Designing a nanobody against a Bacillota acyl-CoA thioester hydrolase

How does a binder grip a surface where charged, polar and oily side chains lie side by side? That was the problem at this site on an acyl-CoA thioester hydrolase from Bacillota, a patch of strands and loops. Covering nonpolar groups generally pays, but any polar neighbour stripped of its water needs a new partner. Every structure and outcome I'll describe was computed, and none was checked by experiment.

The target was: MTEITPYRRKAQYYETDQMGIIHHSNYIRWFEETRVDYLDKCEISYQRIEEIGIIIPVLEVLATYKEMVRFNDQVLIYTKVDEYTGTRLTLSYEIRNQTNELLTTGYSKHCFLSAETGRLISLKKSFPEVHQKFLNM

The starting nanobody was: QVQLVESGGGLVQAGGSLRLSCAASRSSFRFVIMGWYRQAPGKQRELVADIDNGGDTYYADSVKGRFTIARDNAKNTAYLQMNSLKPEDTAVYYCNAKGGFGKGPALWGQGTQVTVSS

Here is the predicted structure of the unmutated complex.
């Protein structure tokens, strides 16, 4: 598959802390926004997945901060699939400025649940069409 | 090494048009975003327009409706059509291209001067 374009956003005033930089917790929310955008661009949107009865909880998130981000900075957030097994998904993130200098890295780890039962599922067994889409990411 | 080569700048009267081109020196190299920044004397470099490999575009408010960006993915070339030019558009225009995840800093062209006379 061709490379997926990064998620673009502007750092907001309400996201800053007392130091005048983006509070470290907001990067986790930026990863979520990016993940939603990424899945949309891969044609396996959260909306579609949830409509057919799949929930994708977050198990772990890590952010590594390299450079500060300030109000009004425009950032590009790139995503890559590190691992997909049918039962687990790991995404990596790179947050870069307009000149593509690296500002923050991170990852998130996920599993899949049935919305009906709340139990862990294998997409390969339970939703083979969705499984193929994740494999093709 | 991949280089970006800009062309199409010059002197034009207000209300006129110019078309900028930016070609990668190796057509097999792929970029996820190509676009233009501009820098007027004494000012910071600002994003003018960019376009991703799927055709989605972004324009600065100051150029919306007057500028159109396009790309030819096969030729690794981007084009900026600049219509209804104003003296405020006078600047050096720099082509910029970004690779995907993990591809490092953006590439920059050397710049092309656009001068809009009143």
């Amino acid at each position: 598959m061709t490379e997926i374009t990064p998620y673009r956003r502007k750092a907001q005033y309400y996201e800053t802390d007392q130091m005048g930089i983006i509070h470290h917790s907001n990067y986790i929310r930026w990863f979520e926004e990016t993940r939603v955008d990424y899945l949309d661009k891969c044609e396996i949107s959260y909306q579609r997945i949830e409509e057919i009865g799949i929930i994708i909880p977050v198990l772990e998130v890590l952010a590594t901060y390299k450079e500060m981000v300030r109000f009004n900075d425009q950032v590009l957030i790139y995503t890559k699939v590190d691992e997909y097994t049918g039962t687990r998904l790991t995404l990596s993130y790179e947050i870069r400025n307009q000149t593509n200098e690296l500002l923050t890295t991170g990852y998130s780890k996920h599993c899949f649940l049935s919305a009906e039962t709340g139990r862990l599922i294998s997409l390969k067994k339970s939703f083979p069409e969705v499984h193929q889409k994740f494999l093709n990411m | 090494q991949v280089q970006l080569v800009e062309s199409g700048g010059g002197l034009v009267q207000a209300g006129g048009s110019l078309r900028l081109s930016c070609a990668a020196s190796r057509s097999s190299f792929r970029f996820v975003i190509m676009g233009w920044y501009r820098q007027a004397p004494g000012k910071q470099r600002e994003l003018v327009a960019d376009i991703d490999n799927g055709g989605d575009t972004y324009y600065a408010d100051s150029v919306k409706g007057r500028f159109t960006i396009a790309r030819d993915n096969a030729k690794n070339t981007a084009y900026l059509q600049m219509n209804s030019l104003k003296p405020e558009d006078t600047a050096v225009y720099y082509c910029n291209a970004k690779g995907g995840f993990g591809k490092g800093p953006a590439l920059w062209g050397q710049g092309t001067q656009v001068t809009v006379s009143s």

Numbering runs sequentially along each chain, rather than by an antibody scheme. Each candidate was built on, and compared with, the best design so far, which I'll call the reference.

Candidate 1. When Y58L+G100Y was introduced, the predicted complex was far weaker. In the nanobody's CDR2, Tyr58 had rested against target Arg8 and hydrogen-bonded to target Gln74, while in CDR3 the backbone of Gly100 had bonded to target Glu3. Leucine lacks tyrosine's hydroxyl, and a ring in place of glycine may have crowded the loop, but the candidate could not be placed reliably enough to tell. The starting design remained the reference.

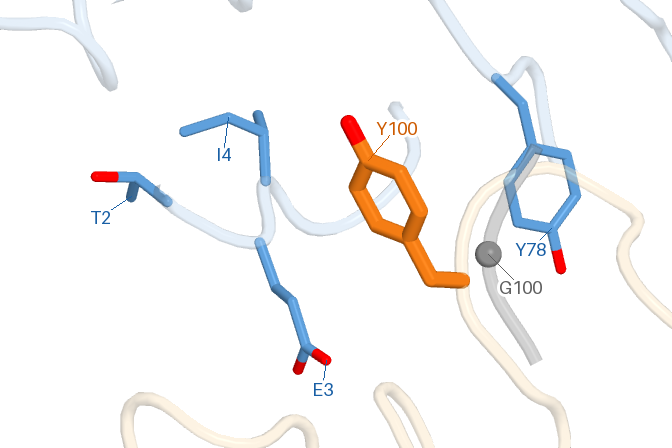
G100Y near target Thr2, Glu3, Ile4 and Tyr78, with the old residue gray, the new side chain orange and the target blue. Here and below, any dashes link polar atoms that lie close in one sampled model; a bond that most other predictions lack is treated as absent in the text.

Candidate 2. Here was my read on D52E+N53S: a gain in predicted affinity. In CDR2, Asp52 had leaned on target Thr5 and hydrogen-bonded to it. Glu52 kept that and added packing and a salt bridge with target Arg8, plausibly because its extra methylene carried the charge farther. Ser53 only brushed Thr5, giving up Asn53's bond to the target Glu3 backbone. The salt bridge was the tempting explanation, though neither replacement was tested alone. Both entered the reference.

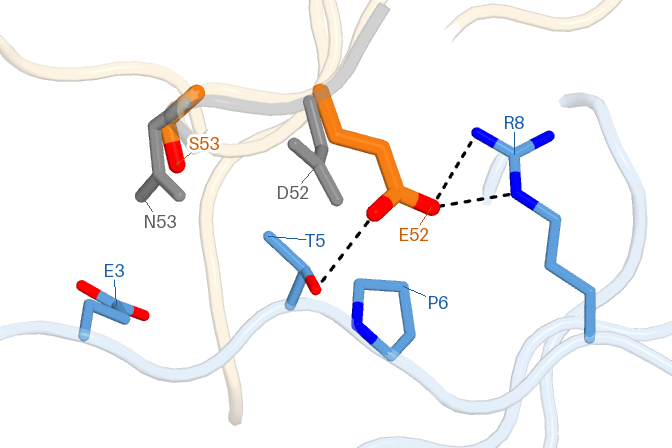
D52E+N53S beside target Glu3, Thr5, Pro6 and Arg8.

Candidate 3. Relative to the new reference, K98A+K103S was predicted to bind worse. Lys98 in CDR3 had lain against target Leu76, Gln98 and Asn100, hydrogen-bonding to the Gln98 backbone; alanine reached only Asn100. Binder Lys103 had merely grazed target Arg96, whereas Ser103 bonded to it through its own backbone, and to Asn100 as well. Elsewhere, binder Phe101 lost a backbone bond to target Glu3. The new polar contacts apparently did not repay the losses.

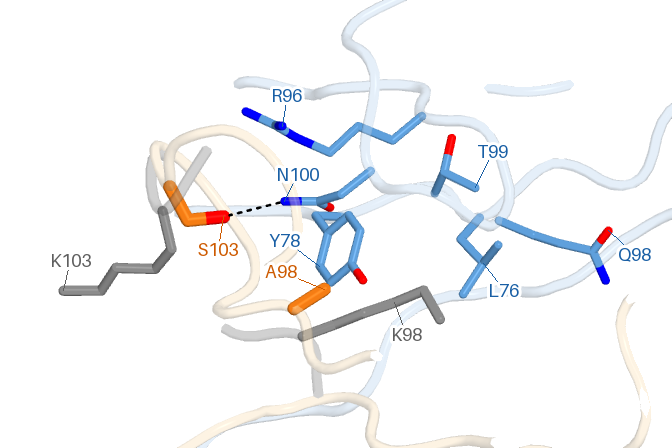
K98A+K103S among target Leu76, Arg96, Gln98 and Asn100.

Candidate 4. With Y58P+F101Y in the binder, the complex was expected to form less readily. Pro58 still met target Arg8. In CDR3, Tyr101 occupied the same strand patch as Phe101, against target Tyr78, Thr79, Lys80, Ser92, Tyr93 and Glu94, adding a hydrogen bond to Ser92 but lacking the backbone bond to Glu3. Such similar contacts explained little. Proline may have strained the backbone, or burying the hydroxyl may have been costly.

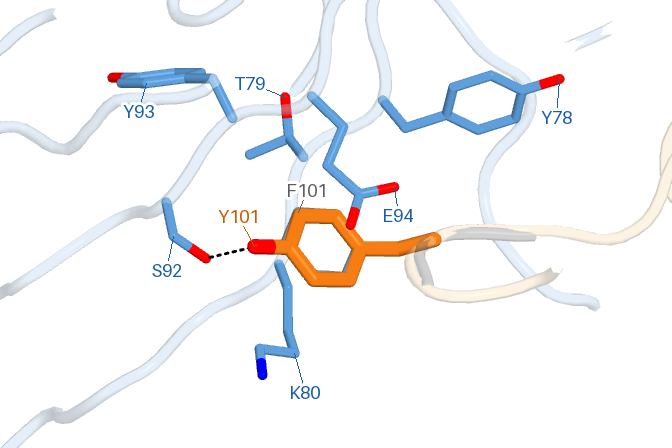
F101Y against target Tyr78, Thr79, Lys80, Ser92, Tyr93 and Glu94.

Candidate 5. The modelled complex bearing D50N+F101V was far looser than the reference's. Asp50 in CDR2 had formed a salt bridge with target Arg8, which neutral asparagine cannot do, and valine offered the strand patch much less surface than Phe101. No trustworthy binding arrangement emerged, and either replacement could have been responsible.

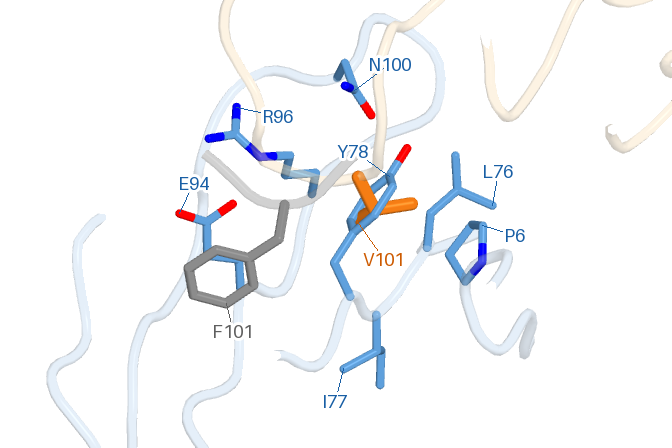
F101V laid onto the reference pose, near target Leu76, Tyr78, Glu94 and Arg96.

Candidate 6. Once F29S+R30S went in, the computed complex was tighter. Neither CDR1 position had a lasting contact with the target, before or after, so the contacts did not explain the gain. Exchanging a bulky ring and a positive charge for small polar groups might have changed the loop's shape or electrostatics, but that was conjecture. This candidate became the reference, retaining D52E+N53S.

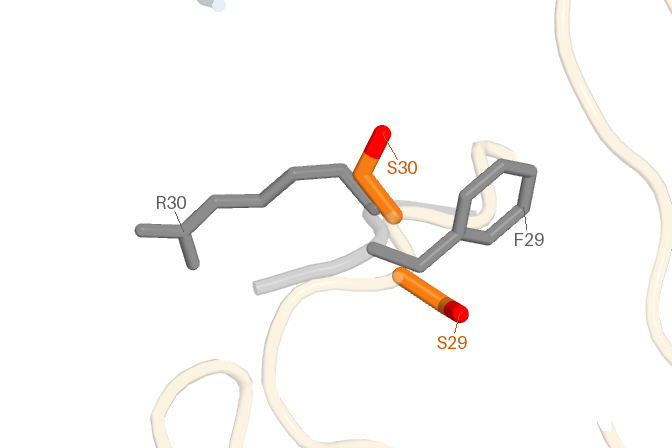
F29S+R30S, with no target residue near enough to be drawn.

Candidate 7. My reading of G99V+A106H was a large loss in predicted affinity. In CDR3, Gly99 had skimmed target Tyr78 and Asn100, while Ala106 had nestled against target Thr99, their backbones joined by a hydrogen bond. The candidate found no convincing placement. I suspected that larger side chains disturbed the loop's close approach, though I could not say at which position.

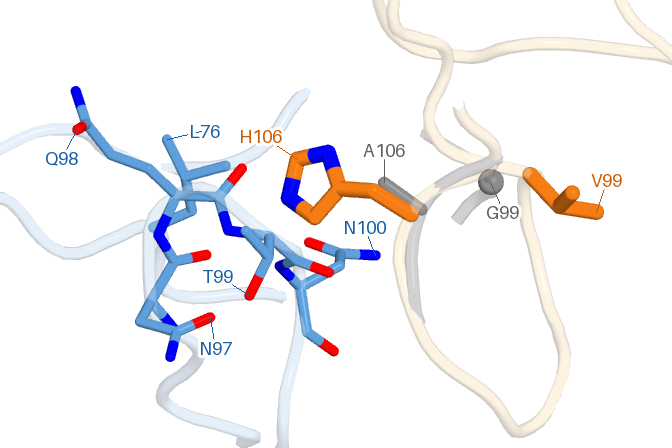
G99V+A106H laid onto the reference pose, near target Leu76, Gln98, Thr99 and Asn100.

Candidate 8. Against the reference, K103L+P105S was expected to bind far worse. Lys103 and Pro105 in CDR3 had made only glancing contacts. Now the nanobody shifted: Leu103 settled on target Tyr78, Thr79 and Lys80, where Phe101 sat in the reference, and Ser105 just brushed target Asn100. Some contacts appeared, including framework Leu47 against target Gln98, but binder Glu52 lost its bond to Thr5, and binder Lys98 its packing on Gln98 and Asn100. The new packing seemed to come at the expense of the wider interface.

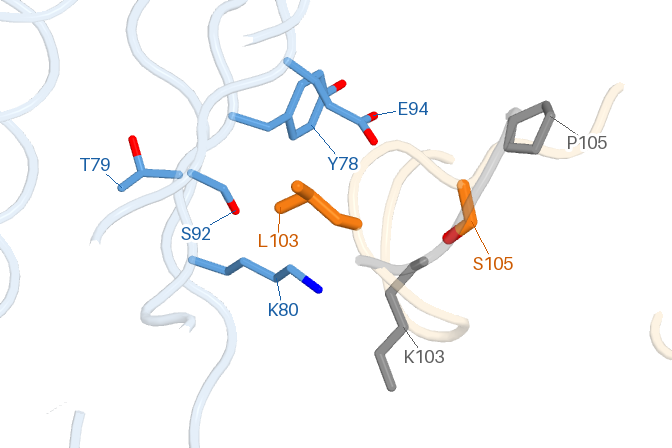
K103L+P105S, with the old binder laid onto the new pose, near target Tyr78, Thr79 and Lys80.

Candidate 9. After G100N+G104F, the complex was predicted to form far less readily. Binder Gly100 had lightly touched target Glu3 and Tyr78, and its asparagine replacement bonded to the target Ile4 backbone. But where Gly104's backbone had bonded to target Asn100, Phe104 found no stable partner. Backbone bonds from binder Gly102 to target Glu94 and from binder Ala106 to target Thr99 also vanished, and Ala106 replaced Lys98 against target Asn100. CDR3 had apparently been reseated.

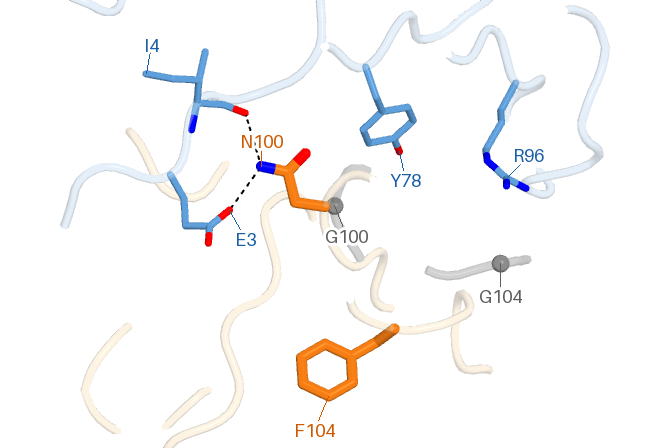
G100N+G104F near target Glu3, Ile4, Tyr78 and Arg96.

Candidate 10. The complex carrying G104W+P105V was computed to be much looser than the reference's. Gly104 had supplied its backbone bond to target Asn100, and Pro105 had hovered by target Arg96, Thr99 and Asn100. No dependable structure showed what replaced those contacts. Glycine permits unusual backbone angles and proline restricts them, so removing both may have undone the loop's shape.

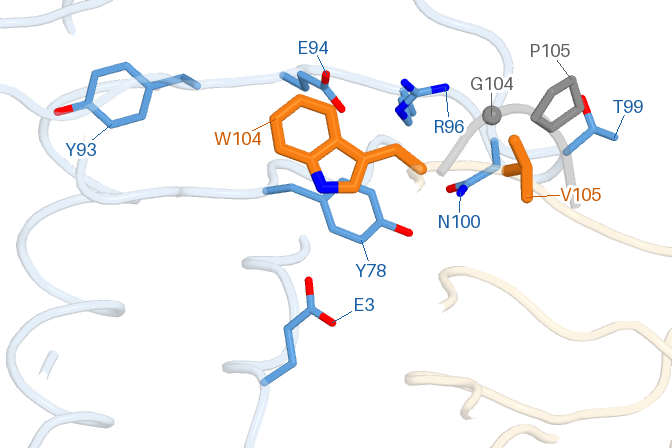
G104W+P105V laid onto the reference pose, near target Glu94, Arg96, Thr99 and Asn100.

Candidate 11. When Y58D+G99S was made, the modelled complex was weaker. Tyr58 had pressed against target Arg8, but Asp58 scarcely reached it and formed no salt bridge, despite the complementary charge. Ser99 skimmed target Tyr78 and Asn100 much as glycine had. Lost ring packing was a plausible cost, although serine could also have constrained CDR3.

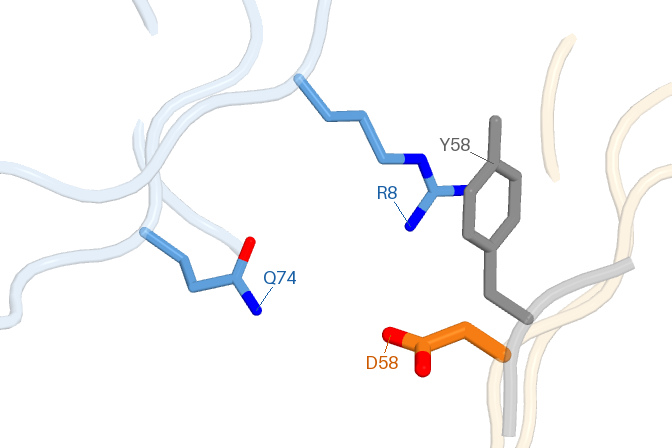
Y58D beside target Arg8 and Gln74.

Candidate 12. My take on S53E+G104L was a steep drop in expected affinity. Glu53, like Ser53, stayed at the fringe of target Glu3 and Thr5, now also brushing Met1, and its charge may have been unwelcome near Glu3. Leu104 lost glycine's backbone bond to target Asn100. As in candidate 9, binder Ala106 took over from Lys98 against that asparagine and lost its backbone pairing with target Thr99, suggesting that bulk at position 104 displaced the loop.

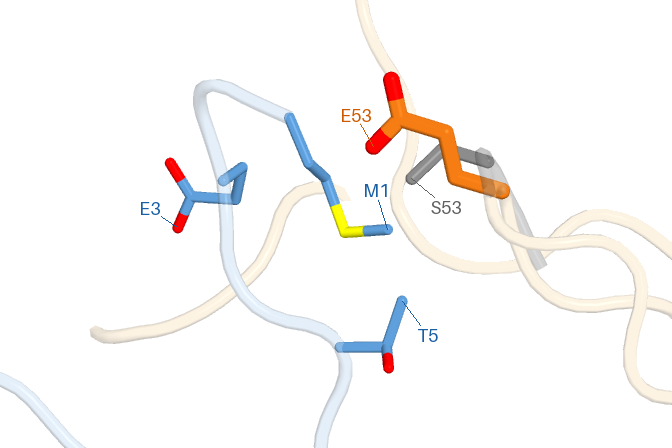
S53E beside target Met1, Glu3 and Thr5.

Candidate 13. Compared with the reference, F101R+G104S was predicted to bind much worse. Phe101 had covered the strand patch and Gly104 had bonded to target Asn100; the candidate could not be positioned with any assurance. Arginine would have brought a positive charge into the ring's place beside target Lys80. Even serine may have been too much at position 104, but the effects could not be separated.

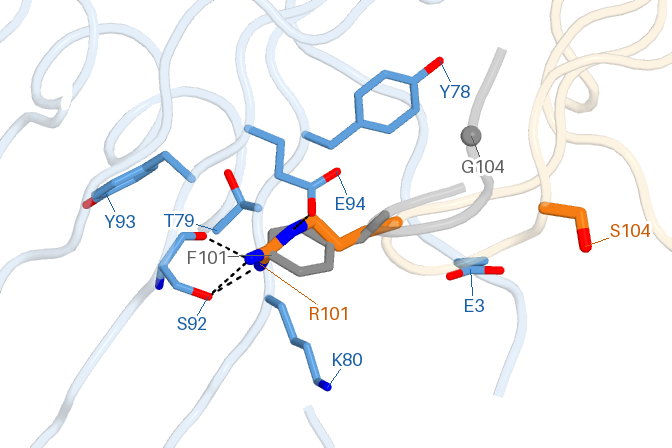
F101R+G104S near target Tyr78, Lys80, Ser92 and Glu94.

Candidate 14. Given E52S+Y58N, the complex was expected to form less readily. Ser52 preserved the packing and hydrogen bond with target Thr5 but lost the salt bridge to target Arg8, while Asn58 still lay against Arg8 with a smaller side chain than tyrosine's. This agreed with candidate 2 in suggesting that a long acidic side chain suited position 52, again without isolating it.

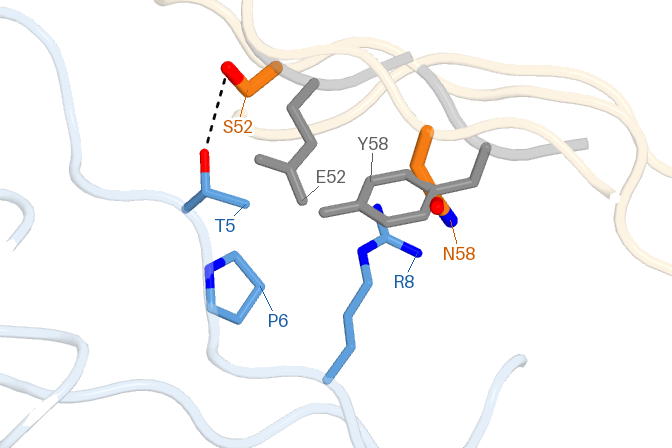
E52S+Y58N beside target Thr5, Pro6 and Arg8.

Candidate 15. The predicted complex with G100N+P105Y was looser than the reference's. Both positions traded faint contacts for hydrogen bonds: the new asparagine to target Glu3 and the Ile4 backbone, and Tyr105, through its backbone, to target Asn100. Yet binder Ala106 again replaced Lys98 against target Asn100 and lost its backbone bond to target Thr99. The added bonds seemed to be worth less than the loop's original seating.

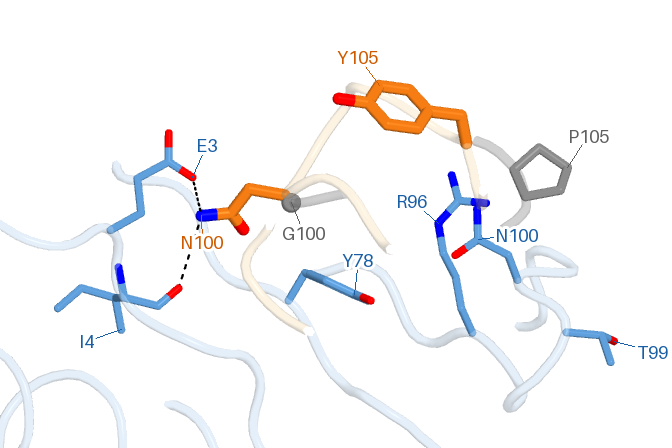
G100N+P105Y near target Glu3, Ile4, Thr99 and Asn100.

The best design overall was candidate 6, carrying F29S+R30S+D52E+N53S. It was predicted to bind far better than the start, with moderate confidence in its modelled interface.

Its sequence was: QVQLVESGGGLVQAGGSLRLSCAASRSSSSFVIMGWYRQAPGKQRELVADIESGGDTYYADSVKGRFTIARDNAKNTAYLQMNSLKPEDTAVYYCNAKGGFGKGPALWGQGTQVTVSS

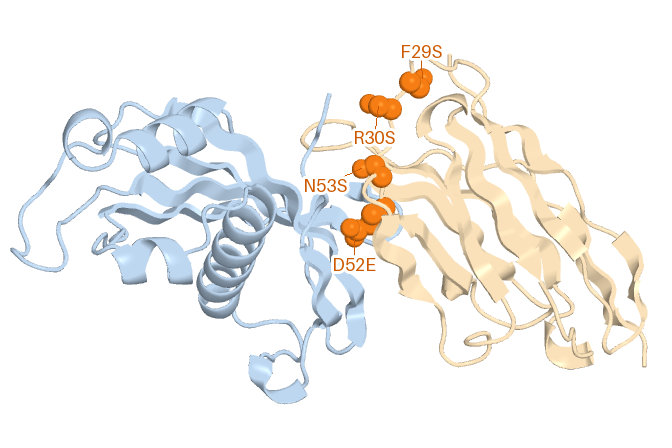
The whole final complex, with the target pale blue, the binder pale orange and the side chains that differ from the start as orange spheres.

So what did this target want? Around target Arg8 and Thr5, the predictions favored acidic side chains in CDR2, Asp50 and the longer Glu52, with Tyr58's ring against the arginine. On the strands they favored nonpolar surface: binder Phe101 on the patch around target Tyr78, and binder Ile33 and the long arm of Lys98 on target Leu76. Binder Val32, Tyr37 and Trp108 added packing but, like Ile33, were never varied. Serines at binder positions 29 and 30 were favored as a pair, for reasons unknown.

The predictions also favored a CDR3 lying close enough for Gly102, Gly104 and Ala106 to bond through their backbones to target Glu94, Asn100 and Thr99. Since replacements came in pairs, blame at any one position stayed tentative. Still, the results argued against enlarging binder Gly99, Gly100 or especially Gly104, replacing Phe101 or Pro105, removing the acids facing target Arg8, or buying new hydrogen bonds at the price of the loop's fit.